# A minibinder for a Bacillus IDEAL domain-containing protein

Our target is an IDEAL domain-containing protein from Bacillus: MKFKIGQSVLISSRGVVGKVVKATHHVSIEKGKELSVIKYKVEVDGLLYAQEFDESLLTYEDKEFRKIKIAEINSLIDQALDTKDKDWFIELNLQRKTLEEGLVE

We start from this minibinder: NPELRTYEIPLPGEPGETITIRYDPNAPPPEQLGITYAEIERAARTGDPRARRRLARAVRRLAARQ

A model of the two together, with the target as the first chain:
Amino acid sequence: MKFKIGQSVLISSRGVVGKVVKATHHVSIEKGKELSVIKYKVEVDGLLYAQEFDESLLTYEDKEFRKIKIAEINSLIDQALDTKDKDWFIELNLQRKTLEEGLVE
Amino acid sequence: NPELRTYEIPLPGEPGETITIRYDPNAPPPEQLGITYAEIERAARTGDPRARRRLARAVRRLAARQ
Repeated sequence: MKFKIGQSVLISSRGVVGKVVKATHHVSIEKGKELSVIKYKVEVDGLLYAQEFDESLLTYEDKEFRKIKIAEINSLIDQALDTKDKDWFIELNLQRKTLEEGLVE
Repeated sequence: NPELRTYEIPLPGEPGETITIRYDPNAPPPEQLGITYAEIERAARTGDPRARRRLARAVRRLAARQ
């Protein structure tokens, strides 16, 4: 198991940080073949429900990557303001807050 | 395959970690897993903590070989 329950992880495809809240080993035994894959439920601030990801879609968190993602989110916040998209603005601010919390230490 | 059995089994003493296992009871047990289908059934149906710990160790060994 690459990640632990409670660990912060990066969702590579989305560039956001989340917290592992559940891990499930999916095991299949058929016709002499054995497969095991691990999927993680990851909780992201601003999303109501934890989402499940294959282990390969997650990486260890990197503080330099957090800084890059915060800069990208600040640009998107400007775009949300320009288009008056209140729901998107609220979502982006929650994502930024989660990333900034990882930089405190 | 209508013969497949599927169980979701929480690990004792490890909150938030579970096993979802699917197997054909008519197929030979795999050597790598190192437990019997009866032990899988005991872990799933009775909640026996010893059976669940044995299953967890077997699954972790299988995952390490993948």

Every structure here is computed rather than measured, as is every verdict on whether a swap strengthens, weakens or maintains binding.

## The binder's second strand and C-terminus

We begin with E17V. One would expect this variant to bind the target more tightly than the starting design. In the binder's second strand, E17 lies against target M1 and H25 and hydrogen-bonds to the histidine. Valine gives up H25 and settles against M1 and I5, hydrophobic neighbours that plausibly suit it better than they suit a charge. Far away, binder Q66 gains hydrogen bonds to the backbone of target E34 and S36. This variant becomes our parent sequence, the design we build on and compare against.

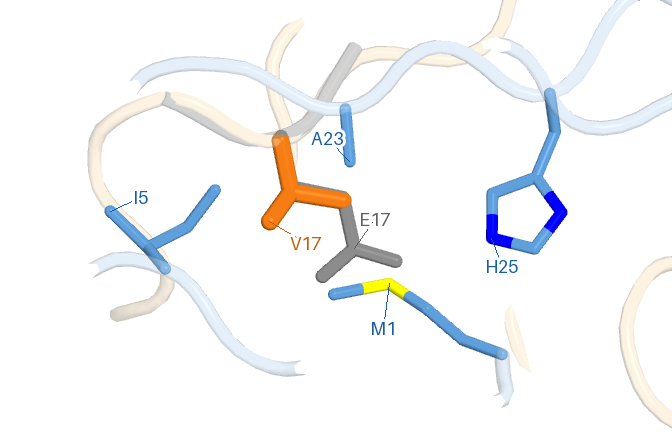
Here is E17V, with the old side chain gray, the new one orange, and target M1, I5, A23 and H25 blue. These views use one predicted model apiece and draw its polar contacts as dashes; a bond that most other predictions lack is treated as absent in the text.

Now take Q66H, at the binder's C-terminus. The modelled complex is held together less tightly than that of the parent sequence. Glutamine hydrogen-bonds to the backbone of target E34 and S36 and rests on L35, whereas histidine only grazes E34. Binder E31 and Q32 also lose their backbone bonds to target E34. Presumably the rigid ring cannot reproduce the reach and geometry of the flexible amide.

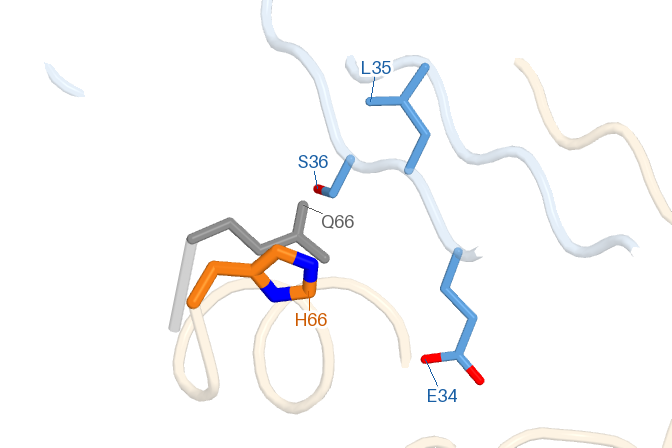
Q66H appears beside target E34, L35 and S36.

Swapped into the parent sequence, G16D+R22E+Q32D is predicted to impair binding. In the strand, binder R22 forms a salt bridge with target E30; glutamate hydrogen-bonds to S28 instead. In the binder's loops, D16 adds contact with target I5 and K22, while D32 loses glutamine's hold on target E34. Placing acids near E30 and E34 may be unfavorable, but we cannot divide the blame among these swaps.

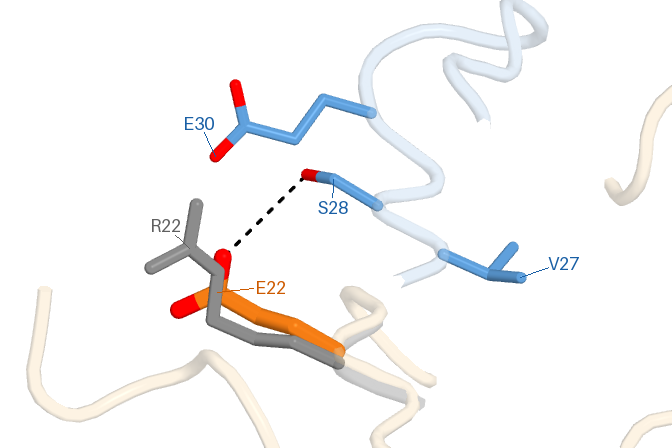
R22E is shown with target V27, S28 and E30.

## Along the target strand from A23 to I29

Next comes I19L+E31H+V59N, whose computed effect on binding is strongly negative. V59, in the binder's second helix, covers target H25 and V27. Asparagine hydrogen-bonds to H25 but leaves V27, which binder L19 now touches from the strand. Meanwhile, binder loop positions 31 to 33 lose their backbone bonds to target E34. A new hydrogen bond apparently need not pay for disturbed packing and a released loop.

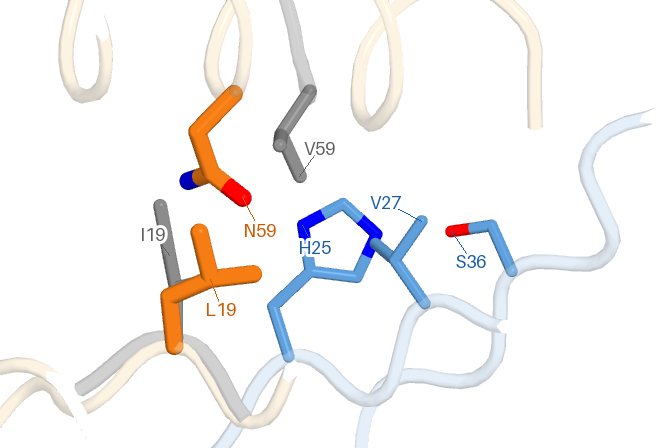
V59N and I19L are drawn with target H25, V27 and S36.

What about L4Q+V17S+I21A? One would expect it to bind far more weakly than the parent sequence. There, binder L4 leans on target E30, V17 on M1 and I5, and I21 on V27. The variant cannot be placed reliably on the target, so we have no new contacts to read. Each swap reduces hydrophobic surface, which is a reasonable guess at the cause.

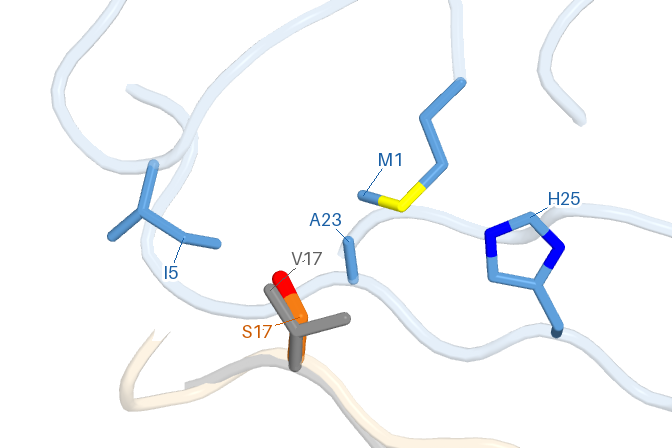
V17S is shown near target M1, I5, A23 and H25.

With T18N, the complex is predicted to be about as tight as with the parent sequence. Binder T18 pairs its backbone with target A23 and H25 and also hydrogen-bonds to T24. Asparagine keeps the pairing and drops the T24 bond, which suggests that bond contributes little. We stay with threonine.

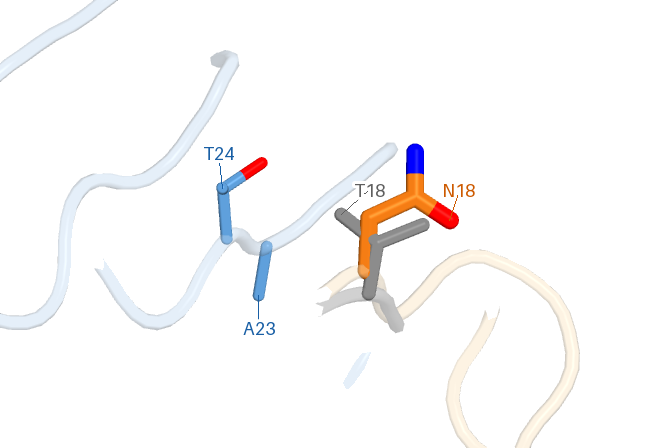
T18N sits alongside target A23 and T24.

Introduced into the parent sequence, T20V+Y23W boosts predicted binding. Valine has nearly threonine's shape, with a methyl in place of the hydroxyl. It preserves the backbone pairing with target H25 and V27 and adds packing against T24, while binder W23 rests on target I29 as tyrosine does. In the binder's helix, R60 now engages target H25 and V59 gains a backbone bond to S36, although binder R22 loses its salt bridge. Closer packing may explain the gain, but neither swap is tested alone. We carry both forward.

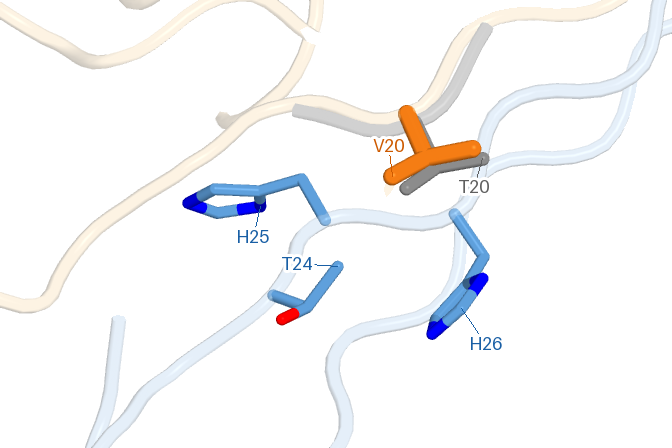
T20V is drawn with target T24, H25 and H26.

## The binder's loops and the start of its second strand

For L11I+Q32E, both in loops, the predicted effect on binding is roughly neutral. Binder L11 has no lasting contact with the target, and isoleucine merely brushes H25. Binder E32 keeps glutamine's packing and backbone bond with target E34. So an acid can be tolerated here, even beside another acid. The parent sequence stays as it is.

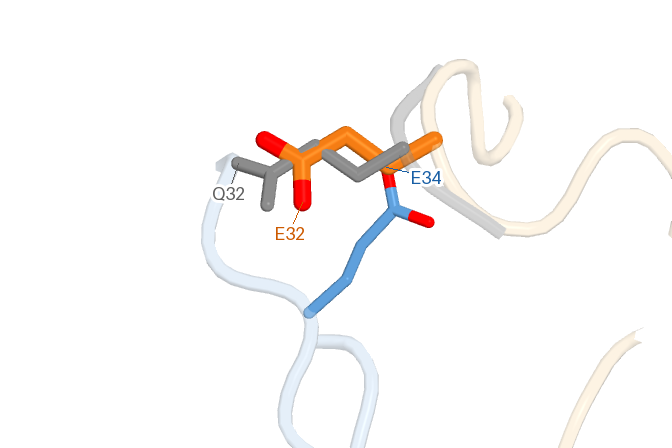
Q32E appears next to target E34.

Now consider V17I, which adds a single carbon. One would expect this variant to bind much more weakly than the parent sequence. Isoleucine touches target M1 and I5 just as valine does, so the local contacts don't explain the drop. Elsewhere, target H25 loses its packing with binder I19 and its hydrogen bond with R60, and target S36 loses its bond with binder V59. Perhaps the extra bulk shifts how the whole binder sits.

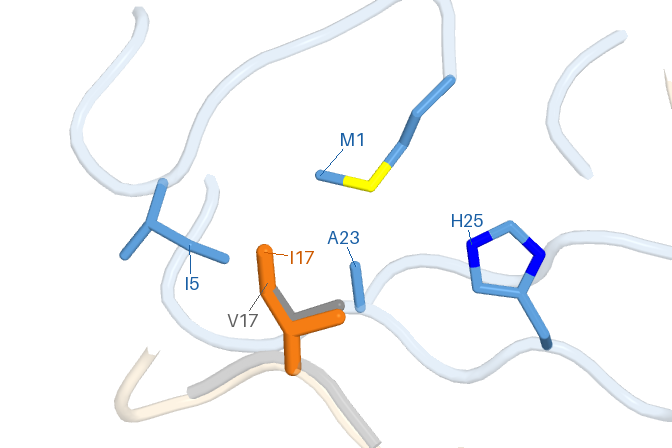
V17I is shown among target M1, I5, A23 and H25.

Our next variant is T18E+W23Y+E31R. Its modelled complex is tighter than that of the parent sequence. Binder E18 keeps the backbone pairing and trades threonine's hydrogen bond for packing against target K22 and T24, plus a salt bridge to K22. The restored binder Y23 still lies on target I29, and R31 retains the backbone bond to target E34. The new charge pair is an attractive explanation, though arginine near an acidic residue could help too. This becomes the parent sequence.

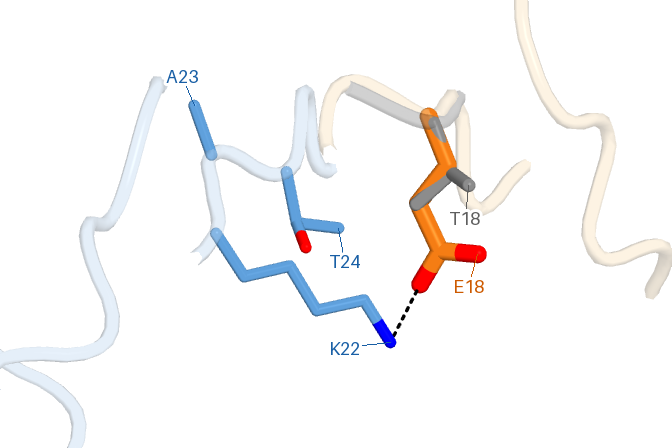
T18E is drawn beside target K22, A23 and T24.

## Side chains of the paired strands

Swapped into this parent sequence, V17D+V20T+R22E is expected to impair binding severely. No dependable arrangement of the complex emerges, so we reason from what is replaced. Binder V17 meets target M1 and I5, V20 meets T24, and R22 is again salt-bridged to E30. The variant would put a charge against a hydrophobic patch, restore a hydroxyl and face one acid with another. Any of these could contribute.

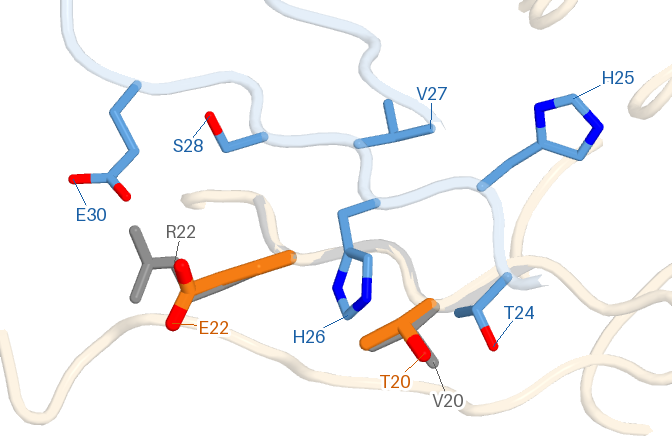
V20T and R22E are laid onto the earlier design's pose, beside target T24 through S28 and E30.

Moving to I19W+I21S, the computed effect on binding is sharply negative. In the parent sequence, binder I19 sits against target H25 and I21 against V27. The variant's position on the target is too uncertain to interpret. Tryptophan might crowd its neighbours, and serine might leave V27 without a nonpolar partner.

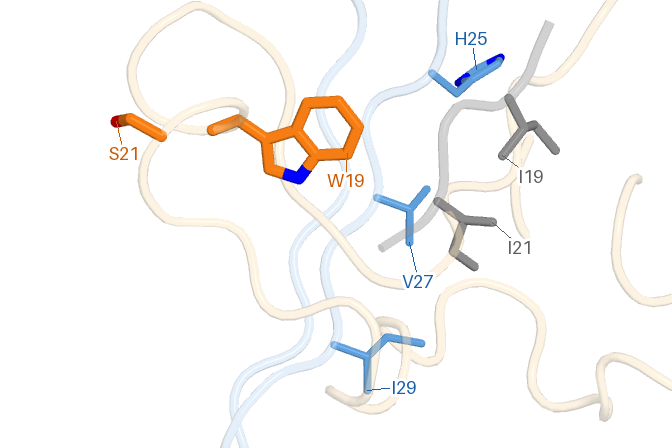
I19W and I21S are overlaid on the earlier design's pose, with target H25, V27 and I29.

Then we have V17A+E18T+V20T. Compared with the parent sequence, one would expect far weaker binding. Binder A17 reaches target M1 but no longer I5. T18 exchanges the salt bridge with target K22 for a hydrogen bond to T24, T20 gives up its packing on T24, and binder R60 leaves target H25. Notice that the backbone pairing at 18 and 20 survives, suggesting that pairing alone is not enough.

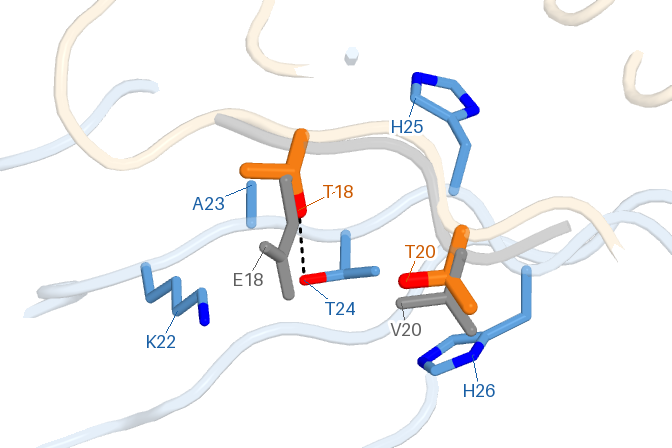
E18T and V20T are shown along target K22 through H26.

## The binder's second helix, tail and strand

With Q32I+V59A, the predicted complex is less tight than with the parent sequence. Binder I32 keeps glutamine's contacts with target E34. A59 retains the backbone bond to target S36 but falls short of H25 and V27, and binder R60 and Q66 lose their hydrogen bonds to the target. The contacts point toward the smaller helix residue, although this variant does not isolate it.

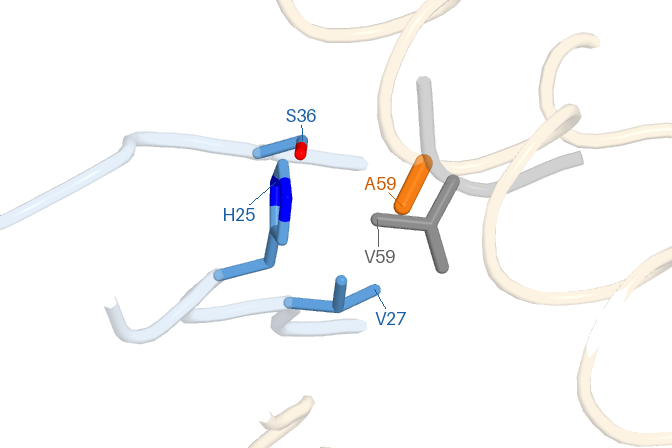
V59A appears with target H25, V27 and S36.

Placed in the parent sequence, R22H+Q66H lowers predicted binding. Binder H22 maintains backbone pairing with target V27 and I29, but the salt bridge to E30 goes. H66 only skims target L35, without glutamine's bonds to E34 and S36. Since Q66H alone is already unfavorable in an earlier parent sequence, we cannot tell whether R22H adds a cost.

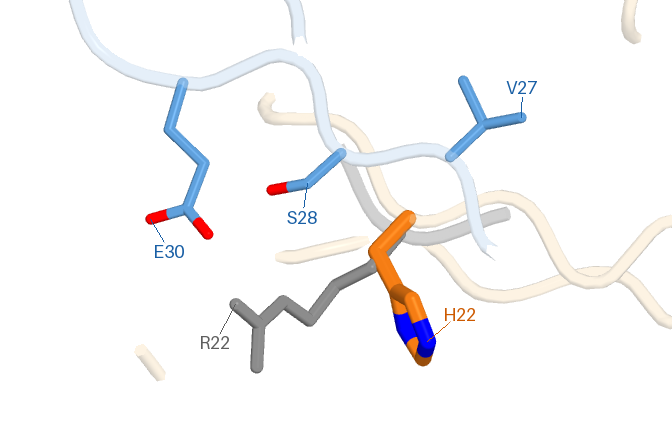
R22H is drawn near target V27, S28 and E30.

How about V17L+I21D? Its expected effect on binding is strongly negative, and it yields no trustworthy placement on the target. Leucine would enlarge the side chain facing target M1 and I5, while aspartate would bring a charge to hydrophobic target V27. Burying an unpaired charge is generally costly, and V17I hints that size matters at 17, so both swaps are suspects.

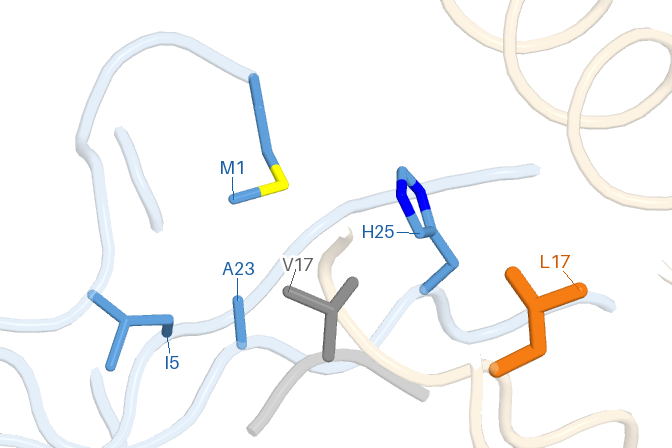
V17L is superimposed on the earlier design's pose, near target M1, I5, A23 and H25.

Now take L4N+G16I+R60L. One would expect it to bind far less tightly than the parent sequence. Binder N4 replaces packing on target E30 with a hydrogen bond, and I16 adds contact with target I5 while keeping its backbone bond to A23. L60 loses arginine's hydrogen bond to target H25 and hardly reaches that residue. Binder I19 also leaves H25, and binder D24 and V59 lose backbone bonds to the target. Those losses seem to outweigh the additions.

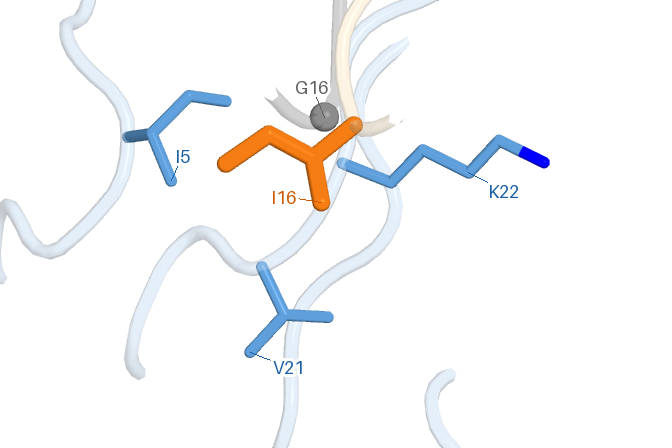
G16I is shown with target I5, V21 and K22.

## The whole interface

The best design overall is the parent sequence left by T18E+W23Y+E31R. It differs from the start by E17V+T18E+T20V+E31R and is predicted to bind far more tightly.

Here is its sequence: NPELRTYEIPLPGEPGVEIVIRYDPNAPPPRQLGITYAEIERAARTGDPRARRRLARAVRRLAARQ

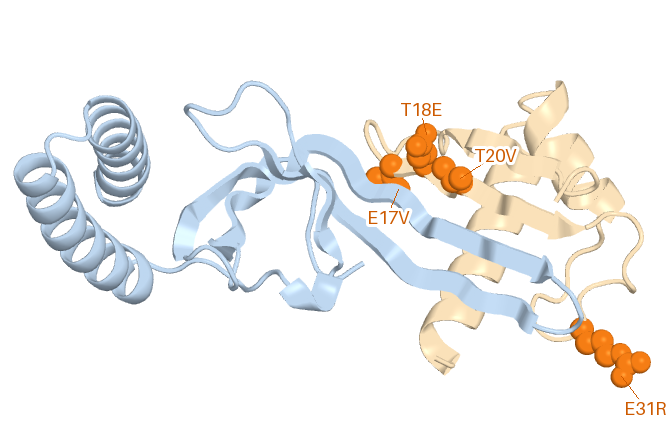
The whole final complex shows the target in pale blue and the binder in pale orange, with side chains that differ from the start as orange spheres.

So what does this target want? The predictions favor a binder strand whose backbone pairs with target A23, H25, V27 and I29, supported by well-matched side chains. They favor valine at binder position 17 against target M1 and I5, where even isoleucine fares much worse. On evidence from combined swaps, they also favor glutamate at 18 opposite target K22, valine at 20 against T24, isoleucines at 19 and 21 over H25 and V27, and arginine at 22 near E30. Either tyrosine or tryptophan at 23 can cover target I29.

Beyond the strand, the predictions favor binder V59 and R60 around target H25, and Q66 reaching the backbone of target E34 and S36. Binder positions 31 and 32 look more permissive, provided their backbone bonds to E34 persist. For tighter predicted binding, avoid resizing or charging position 17, putting small or polar residues at 21, trimming the helix's packing, and replacing the terminal glutamine with histidine.